Tuning a nanobody against an HTH crp-type domain-containing protein

A phenylalanine stood out on one helix of the target, an HTH crp-type domain-containing protein, in a site that mixed hydrophobic side chains with glutamates and lysines. The binder was a nanobody of 118 residues. All structures and outcomes here were model predictions, untested by experiment.

Target sequence: MEKSMLLEIVGDSIENRVIDFLIEGVGIDYTKKDIADNSGISRPTLYKIFPKLVKQNIIKTTRTIGRVQLYSINTENEKVKALLKLEEFLIKKSFEEIEIKPRLKI

Starting nanobody: QVQLVQSGGGLVQAGGSLRLSCAASVRTFIFNIMGWYRQAPGKQRELVADISLLGTTNYADSGKGRFTISRDNAKNTVYLQMNRLKPEDTAVYYCHALGRGKHIIEAWGQGTQVTVSS

A model of the two together, with the target as the first chain:
């Protein structure tokens, strides 16, 4: 399975898989089921770490649909901002490498 | 599939102003980097400006001090305010966006002509 550029730098931990998925989906909110499924972890495993991520304000609540709570990455959190800056650097570097190898045609 | 839809552009006299807009087709996916490139006839495409999700701007020397890039993340839209336009600013302007999925997600707008008459 392809590992994200961010995970290669910060390490492939359970918490970091969740953060990496949510950073990929900035501007989208998810159920806990969606977060577990897309992070490649079990729901019981997610439930063990999720309260800490919410308490640290890394993950925020967004809305409730029926009885289901939705969550997203908290872009106001300073740790999240630092990760987003790292993500920006990695994306720019990767794009520059693609432009060198393949020629862009407009 | 994500598309970038541009608006603005046109013909303007030297010294005038134009504002370019570019909106992504989706509102729930926010690109990490949005910006503008331009290409004049017979020239290589060049960066004009870009802006990060957190608002950090980067300007090419050719438009520095005259051009202002901004974005509205809620609308997934980027803007380029171009002031004190010169004939050498005449080009097709392309919106560009970069994000991450499993791969680098790249999108280009359709292009809009900016013509600055002397």
């Amino acid at each position: 399975m392809e590992k994200s550029m961010l995970l290669e730098i910060v390490g492939d931990s359970i918490e970091n898989r969740v953060i990496d998925f949510l950073i990929e989906g900035v501007g989208i909110d998810y159920t806990k089921k969606d977060i577990a499924d897309n992070s490649g972890i079990s729901r019981p495993t997610l439930y063990k770490i999720f309260p800490k991520l919410v308490k640290q304000n890394i993950i925020k609540t967004t809305r409730t649909i029926g009885r289901v709570q939705l969550y997203s990455i908290n872009t106001e959190n300073e740790k999240v901002k630092a990760l987003l800056k790292l993500e920006e650097f990695l994306i720019k570097k990767s794009f520059e490498e693609i432009e060198i190898k393949p020629r862009l045609k407009i | 599939q994500v598309q970038l839809v541009q608006s603005g552009g046109g013909l303007v006299q030297a010294g005038g102003s134009l504002r370019l807009s570019c909106a992504a087709s989706v509102r729930t996916f926010i690109f990490n980097i949005m910006g503008w490139y331009r290409q004049a006839p017979g020239k290589q495409r060049e960066l004009v400006a870009d802006i990060s999700l957190l608002g950090t701007t980067n300007y090419a020397d050719s438009g520095k001090g005259r051009f202002t890039i901004s974005r509205d993340n809620a609308k997934n839209t980027v803007y380029l305010q171009m002031n004190r336009l010169k004939p050498e600013d005449t080009a097709v302007y392309y919106c560009h966006a970069l994000g991450r999925g499993k791969h680098i997600i790249e999108a280009w707008g359709q292009g809009t002509q900016v013509t600055v008459s002397s």

Numbering ran sequentially along each chain, without an antibody scheme. At the start, the nanobody's CDR3 lay against target I91 and F95, its R100 formed salt bridges with target D20 and E87, and its D50 paired with target K92. Each candidate was built on the baseline, the best design up to that point, and compared with it.

For I30V, the predicted change in binding was negligible, so it was not kept. This CDR1 isoleucine had only grazed target V26 and G27. Valine made a backbone hydrogen bond with target E24, with no evident benefit.

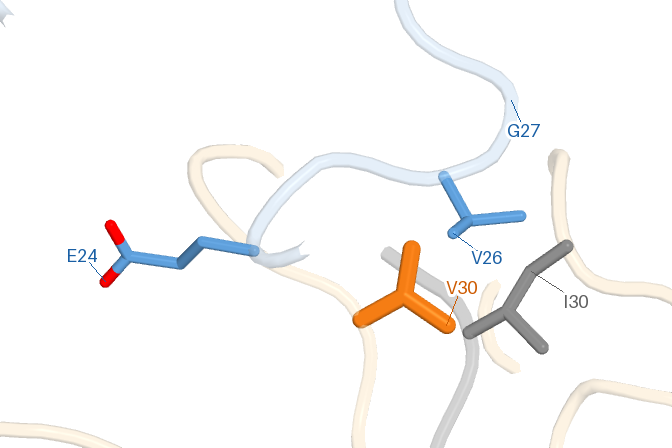
I30V beside target E24, V26 and G27, with the old side chain gray, the new one orange and target residues blue. Throughout, dashed lines are the polar contacts of just the one model drawn; only those that persist from model to model count as bonds in the text.

The I33L variant was predicted to lose affinity and was dropped. In CDR1, isoleucine had packed against target E88 and K92, whose carbon stems offer nonpolar surface. Leucine retained only K92. The two are isomers, so shape was a likelier cause than size.

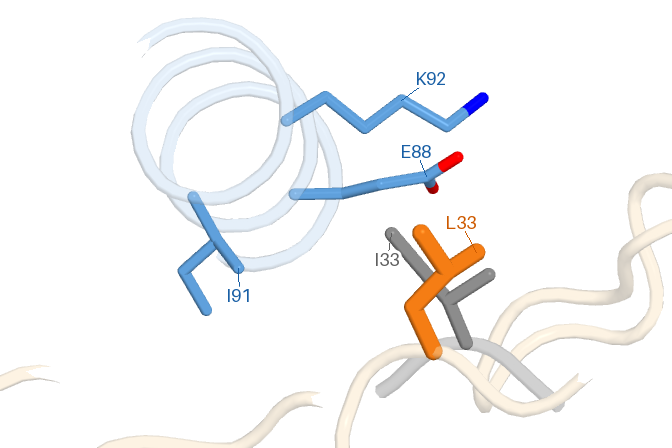
I33L with target E88, I91 and K92.

With N32K, the nanobody was predicted to bind far more strongly, and this became the baseline. The CDR1 asparagine had simply rested on target I91. Lysine packed against target V26, E87 and I91, formed a salt bridge with E87 and hydrogen-bonded to the backbone of I23. Binder I33 also gained contact with I91. A long carbon stem with a charged tip apparently satisfied both the nonpolar and polar groups here.

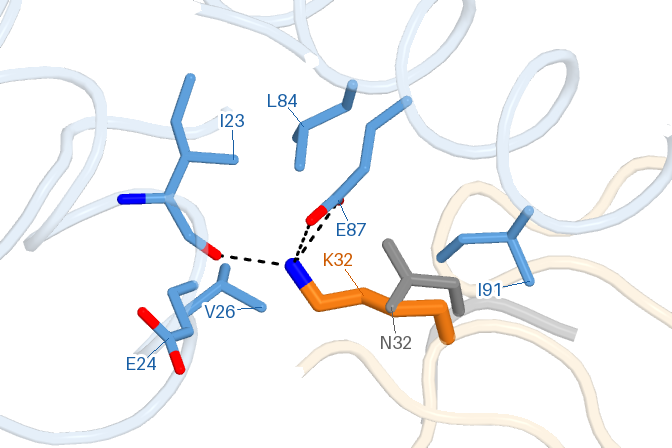
N32K among target I23, V26, E87 and I91.

For T28Y+F29W+K32Y+H96W, the computed effect was a large decrease in binding, and none was kept. In CDR1, Y28 skimmed target I28 as threonine had, while W29 settled against target E24. In CDR3, W96 preserved the histidine's contact with target F95. Binder Y32 still bonded to the target I23 backbone but lacked the E87 salt bridge, a plausible cost that could not be separated from the other mutations.

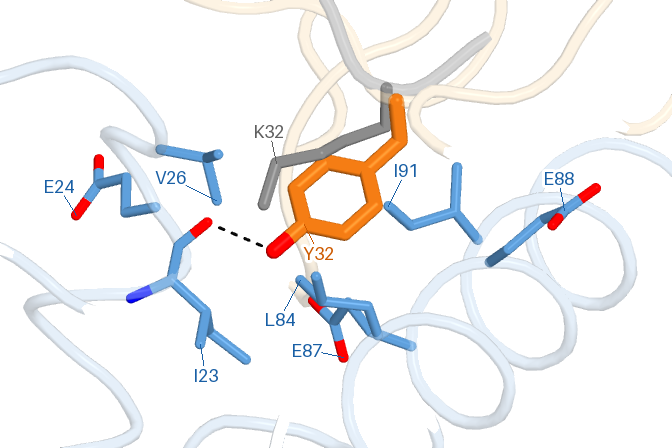
K32Y with target I23, L84, E87 and I91.

The K32H variant lost much of its predicted affinity and was discarded. Histidine kept the bond to the target I23 backbone and the packing on E87 and I91, but made no salt bridge. Shorter and mostly neutral, it probably could not put a charge where lysine did.

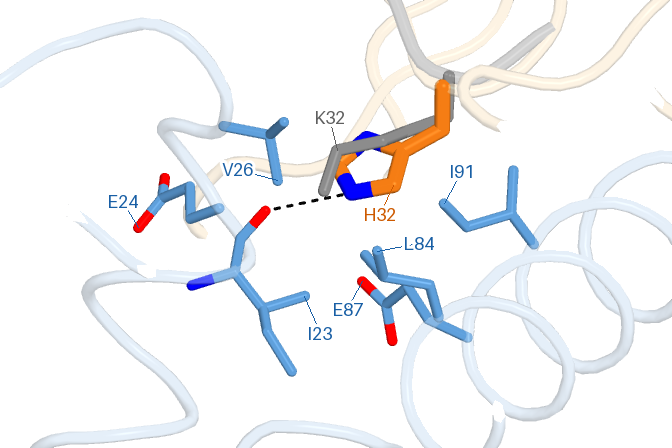
K32H with target I23, E24, E87 and I91.

With I33V, the nanobody was expected to bind about as strongly as the baseline, which stayed in place. Valine held target K92 but gave up E88 and I91, while binder L53 gained target L84. Leucine had also lost E88, so that contact alone could not explain their different outcomes. Branching next to the backbone, shared by valine and isoleucine, may have mattered more.

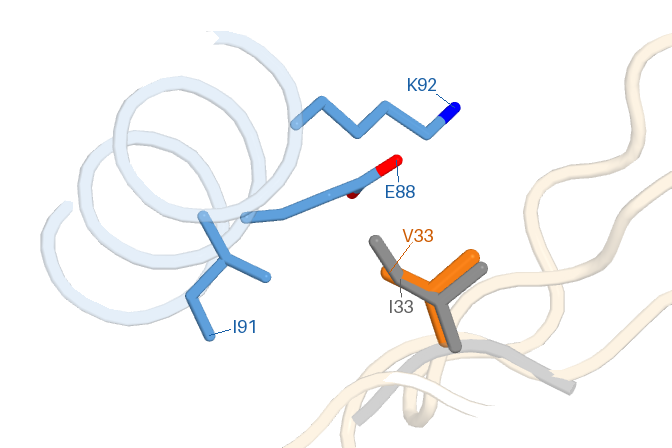
I33V with target E88, I91 and K92.

For E106F, the predicted change was negligible, and the glutamate stayed. This CDR3 residue had packed on target F95 while lying near the like charge of E99. Phenylalanine removed that pairing and reached target I98 as well. The contacts did not explain why this brought no gain.

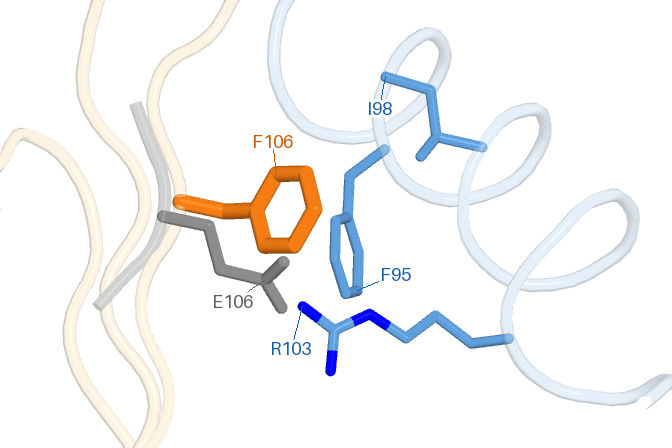
E106F near target F95 and I98.

The G101R variant gained predicted affinity and became the baseline. The CDR3 glycine had scarcely met target E24, whereas arginine formed a salt bridge with it. Binder H103 gained packing and a hydrogen bond with target E2, although binder R100 lost a hydrogen bond to target S4. Pairing a nearby acid with a positive charge was the likely benefit.

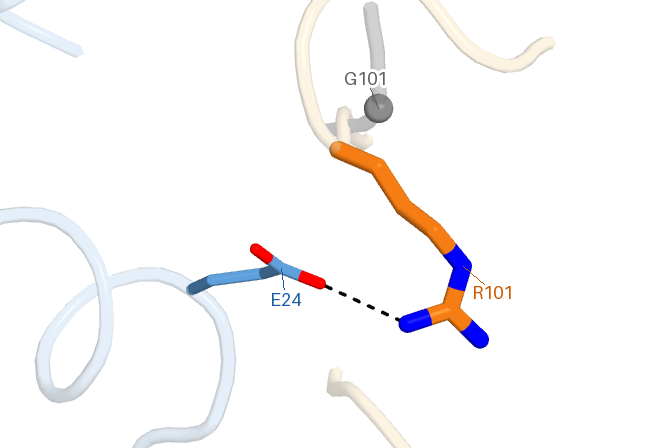
G101R beside target E24.

With I104K, the nanobody was predicted to bind far less strongly, so isoleucine stayed. It had packed from CDR3 against target I91, S94 and F95. Lysine touched only S94, and binder H103 lost target E2. A charged tip seemed poorly suited to this largely hydrophobic stretch of helix.

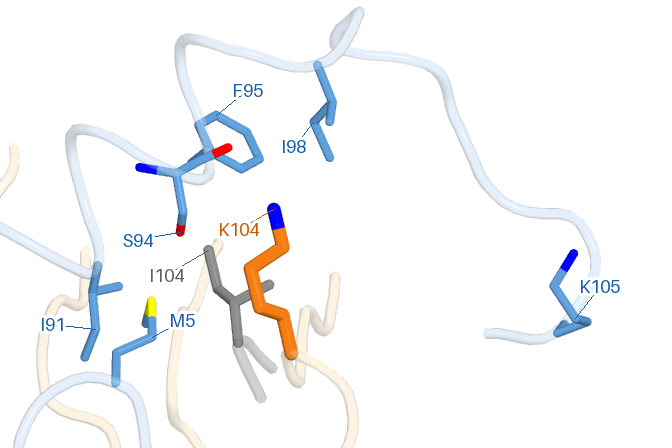
I104K with target I91, S94 and F95.

For T28R+I33V+T56D+I104L, the computed effect was an increase in binding, and all four entered the baseline. Binder R28 went beyond threonine's glancing contacts, packing on target I28 and hydrogen-bonding to the D29 backbone. Binder V33 held target E88 and K92, and L104 held S94 and F95, though both lost I91. In CDR2, D56 replaced a threonine with no steady contact and sat near the like charge of target E88. No single mutation could be credited.

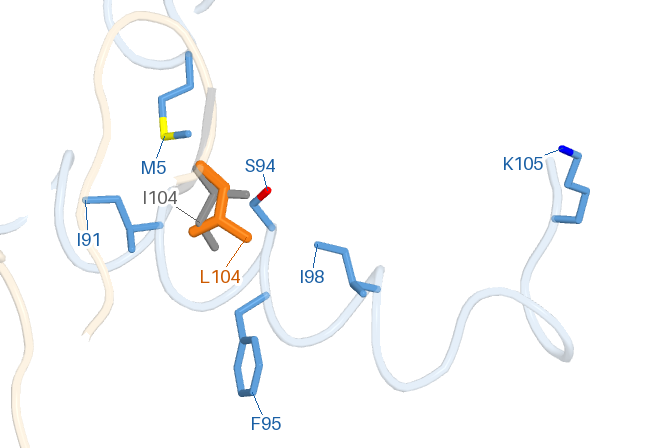
I104L with target I91, S94 and F95.

The L98F variant was predicted to lose a great deal of affinity and was dropped. The CDR3 leucine had packed on target I91 and F95, and phenylalanine added K92. However, binder H96 lost F95, K32 lost I91, and other loop contacts shifted. The ring probably crowded its neighbours, showing how an added contact can be paid for elsewhere.

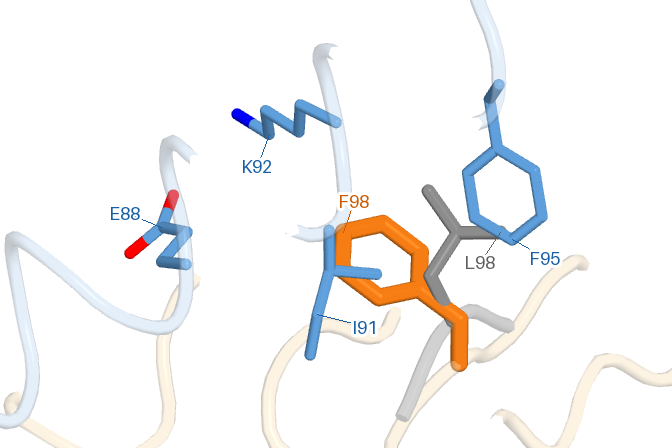
L98F with target I91, K92 and F95.

With V33Y, the nanobody was expected to bind less strongly than the baseline, so valine stayed. Tyrosine touched the same target residues, E88 and K92, and CDR1 gained contacts elsewhere. Yet binder L53 lost target L84, L98 lost I91, and R100 lost its bond to the D20 backbone. The bulk may have nudged the other loops out of place.

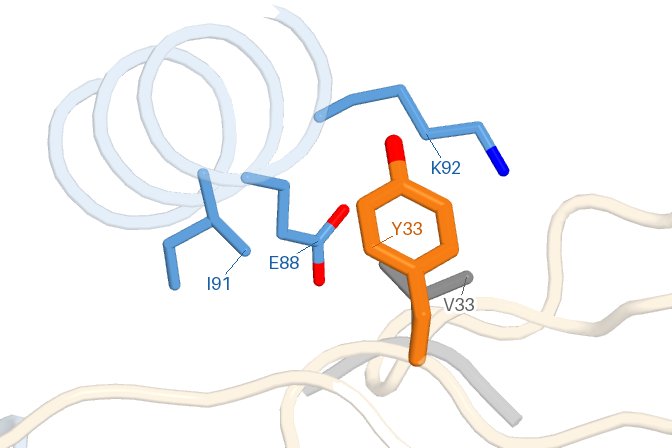
V33Y with target E88, I91 and K92.

For F29P+L54I+D56I+R101H, the predicted effect was a decrease in binding, and the set was dropped. Binder P29 lost phenylalanine's faint contact with target I28. In CDR2, I54 kept target L84 and K85 but lost K81, while I56 traded the like-charge pairing for packing on K85. Binder H101 lacked arginine's salt bridge to target E24. That loss fitted the G101R result, but was not isolated here.

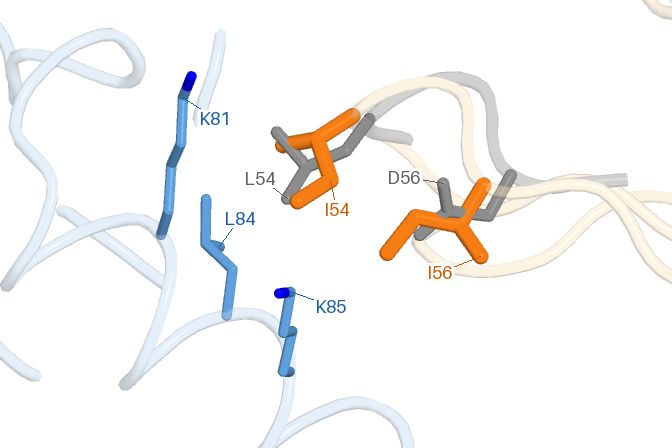
L54I and D56I near target K81, L84 and K85.

The K102N variant roughly kept its predicted affinity and was not adopted. In CDR3, asparagine lost lysine's hydrogen bond to the target E2 backbone but added packing on K3. Both touched target S4 and made a backbone-to-backbone bond with M5, which may explain why the side chain mattered little.

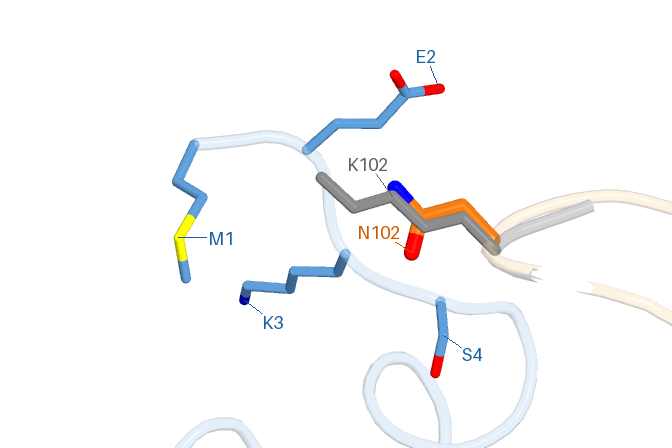
K102N with target E2, K3 and S4.

With K32R, the nanobody was predicted to bind far less strongly, and lysine stayed. Arginine preserved the target E87 salt bridge and the I23 backbone bond, but lost the bond that lysine made to the E24 backbone in this baseline. Despite new salt bridges elsewhere, binder R28 lost its contacts and R100 left target M5. Charge alone was evidently insufficient, and lysine's compact tip probably fitted better.

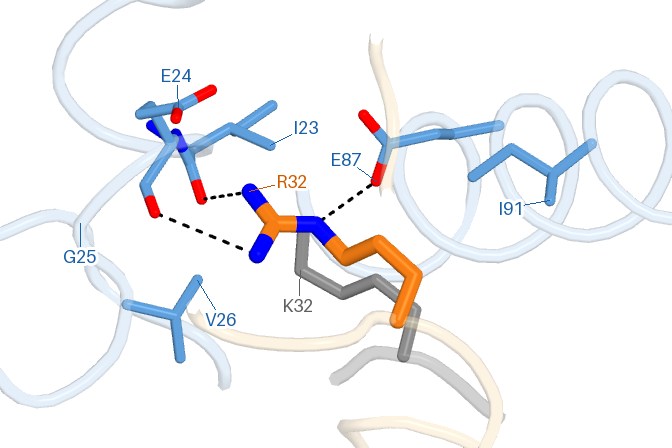
K32R with target I23, E24, E87 and I91.

For L98Y, the computed effect was a large decrease in binding, so it was discarded. Tyrosine still packed on target I91 and F95, but binder H96 again lost F95, while R28 and R100 also shed contacts. The echo of L98F suggested too little room for a ring.

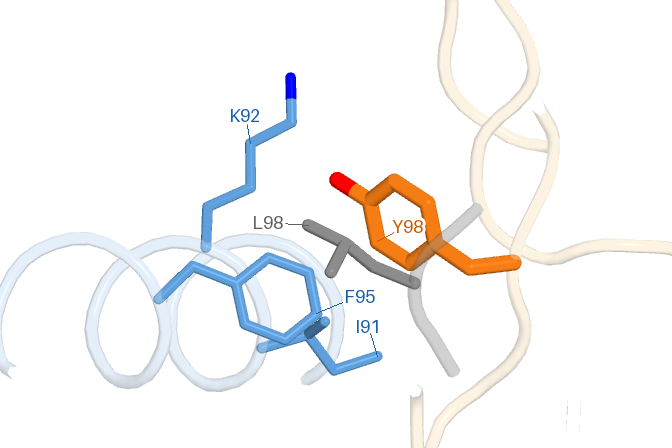
L98Y with target I91, K92 and F95.

The F29L+D50P+L98V+L104R variant fell far below the baseline in predicted affinity and was dropped. It could not be placed reliably on the target, so its contacts were unknown. Position 29 had been peripheral, but the other mutations removed the salt bridge partner of target K92, shortened a leucine resting on I91 and F95, and put a charge where one had already fared poorly. Any of them might have contributed.

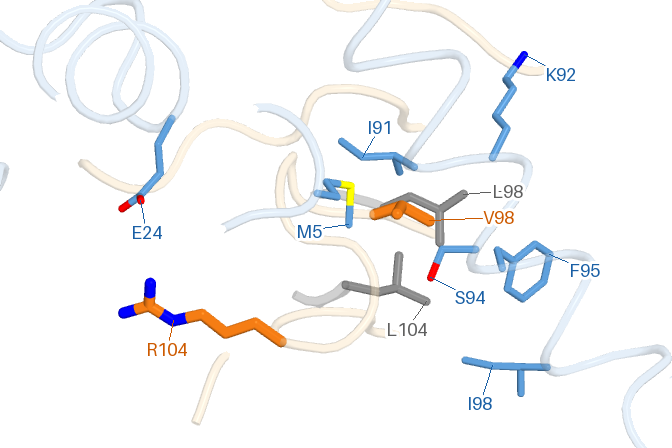
L104R and L98V laid onto the earlier design's pose, near target I91, S94 and F95.

With R28N, the nanobody was expected to bind about as strongly as the baseline, which was retained. Asparagine only brushed target I28 and lost the D29 backbone bond, while binder R100 gained a salt bridge with target E24. The arginine's contacts therefore appeared dispensable.

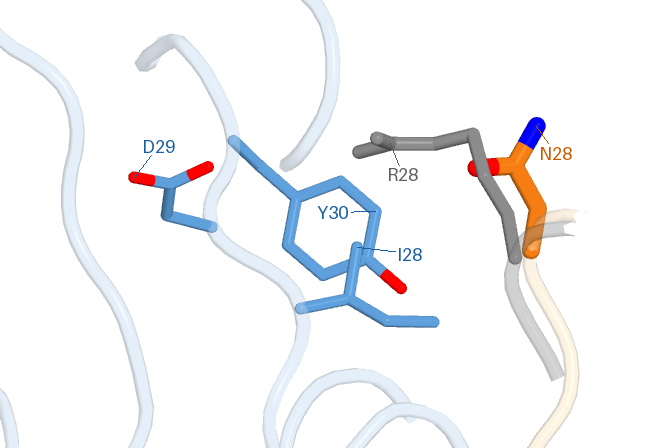
R28N with target I28, D29 and Y30.

The best design overall carried T28R+N32K+I33V+T56D+G101R+I104L. It was predicted to bind far more strongly than the starting nanobody, with a confidently modelled interface.

Final nanobody: QVQLVQSGGGLVQAGGSLRLSCAASVRRFIFKVMGWYRQAPGKQRELVADISLLGDTNYADSGKGRFTISRDNAKNTVYLQMNRLKPEDTAVYYCHALGRRKHLIEAWGQGTQVTVSS

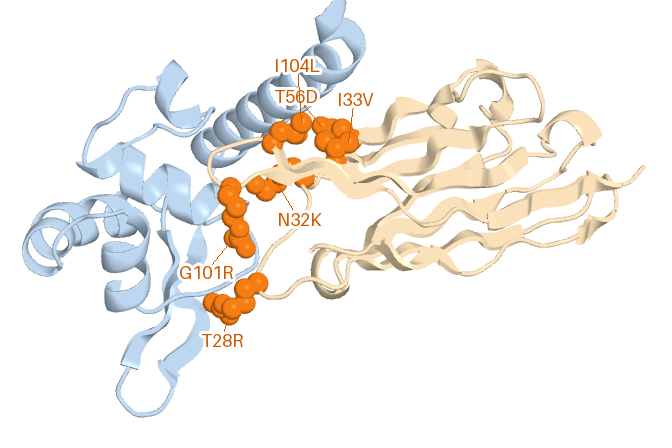
The final complex, with the target pale blue, the binder pale orange and side chains that differ from the start as orange spheres.

The predictions favored positive charges facing the target's acids and modest aliphatic side chains on its hydrophobic helix. The clearest preference was lysine at binder position 32, reaching target E87 and the I23 and E24 backbone. Arginine at 101 suited target E24, alongside binder R100, which paired with D20 and E87 but was never varied. Around target I91 and F95, they favored leucine at 98 and isoleucine or leucine at 104, with valine or isoleucine at 33 against K92. Binder D50 and L54 also held the interface, though neither was changed alone. Positions 28, 30, 102 and 106 tolerated the single mutations tried. The predictions disfavored rings at 32, 33 and 98, positive charge at 104, and even the seemingly conservative swaps to arginine at 32 and leucine at 33.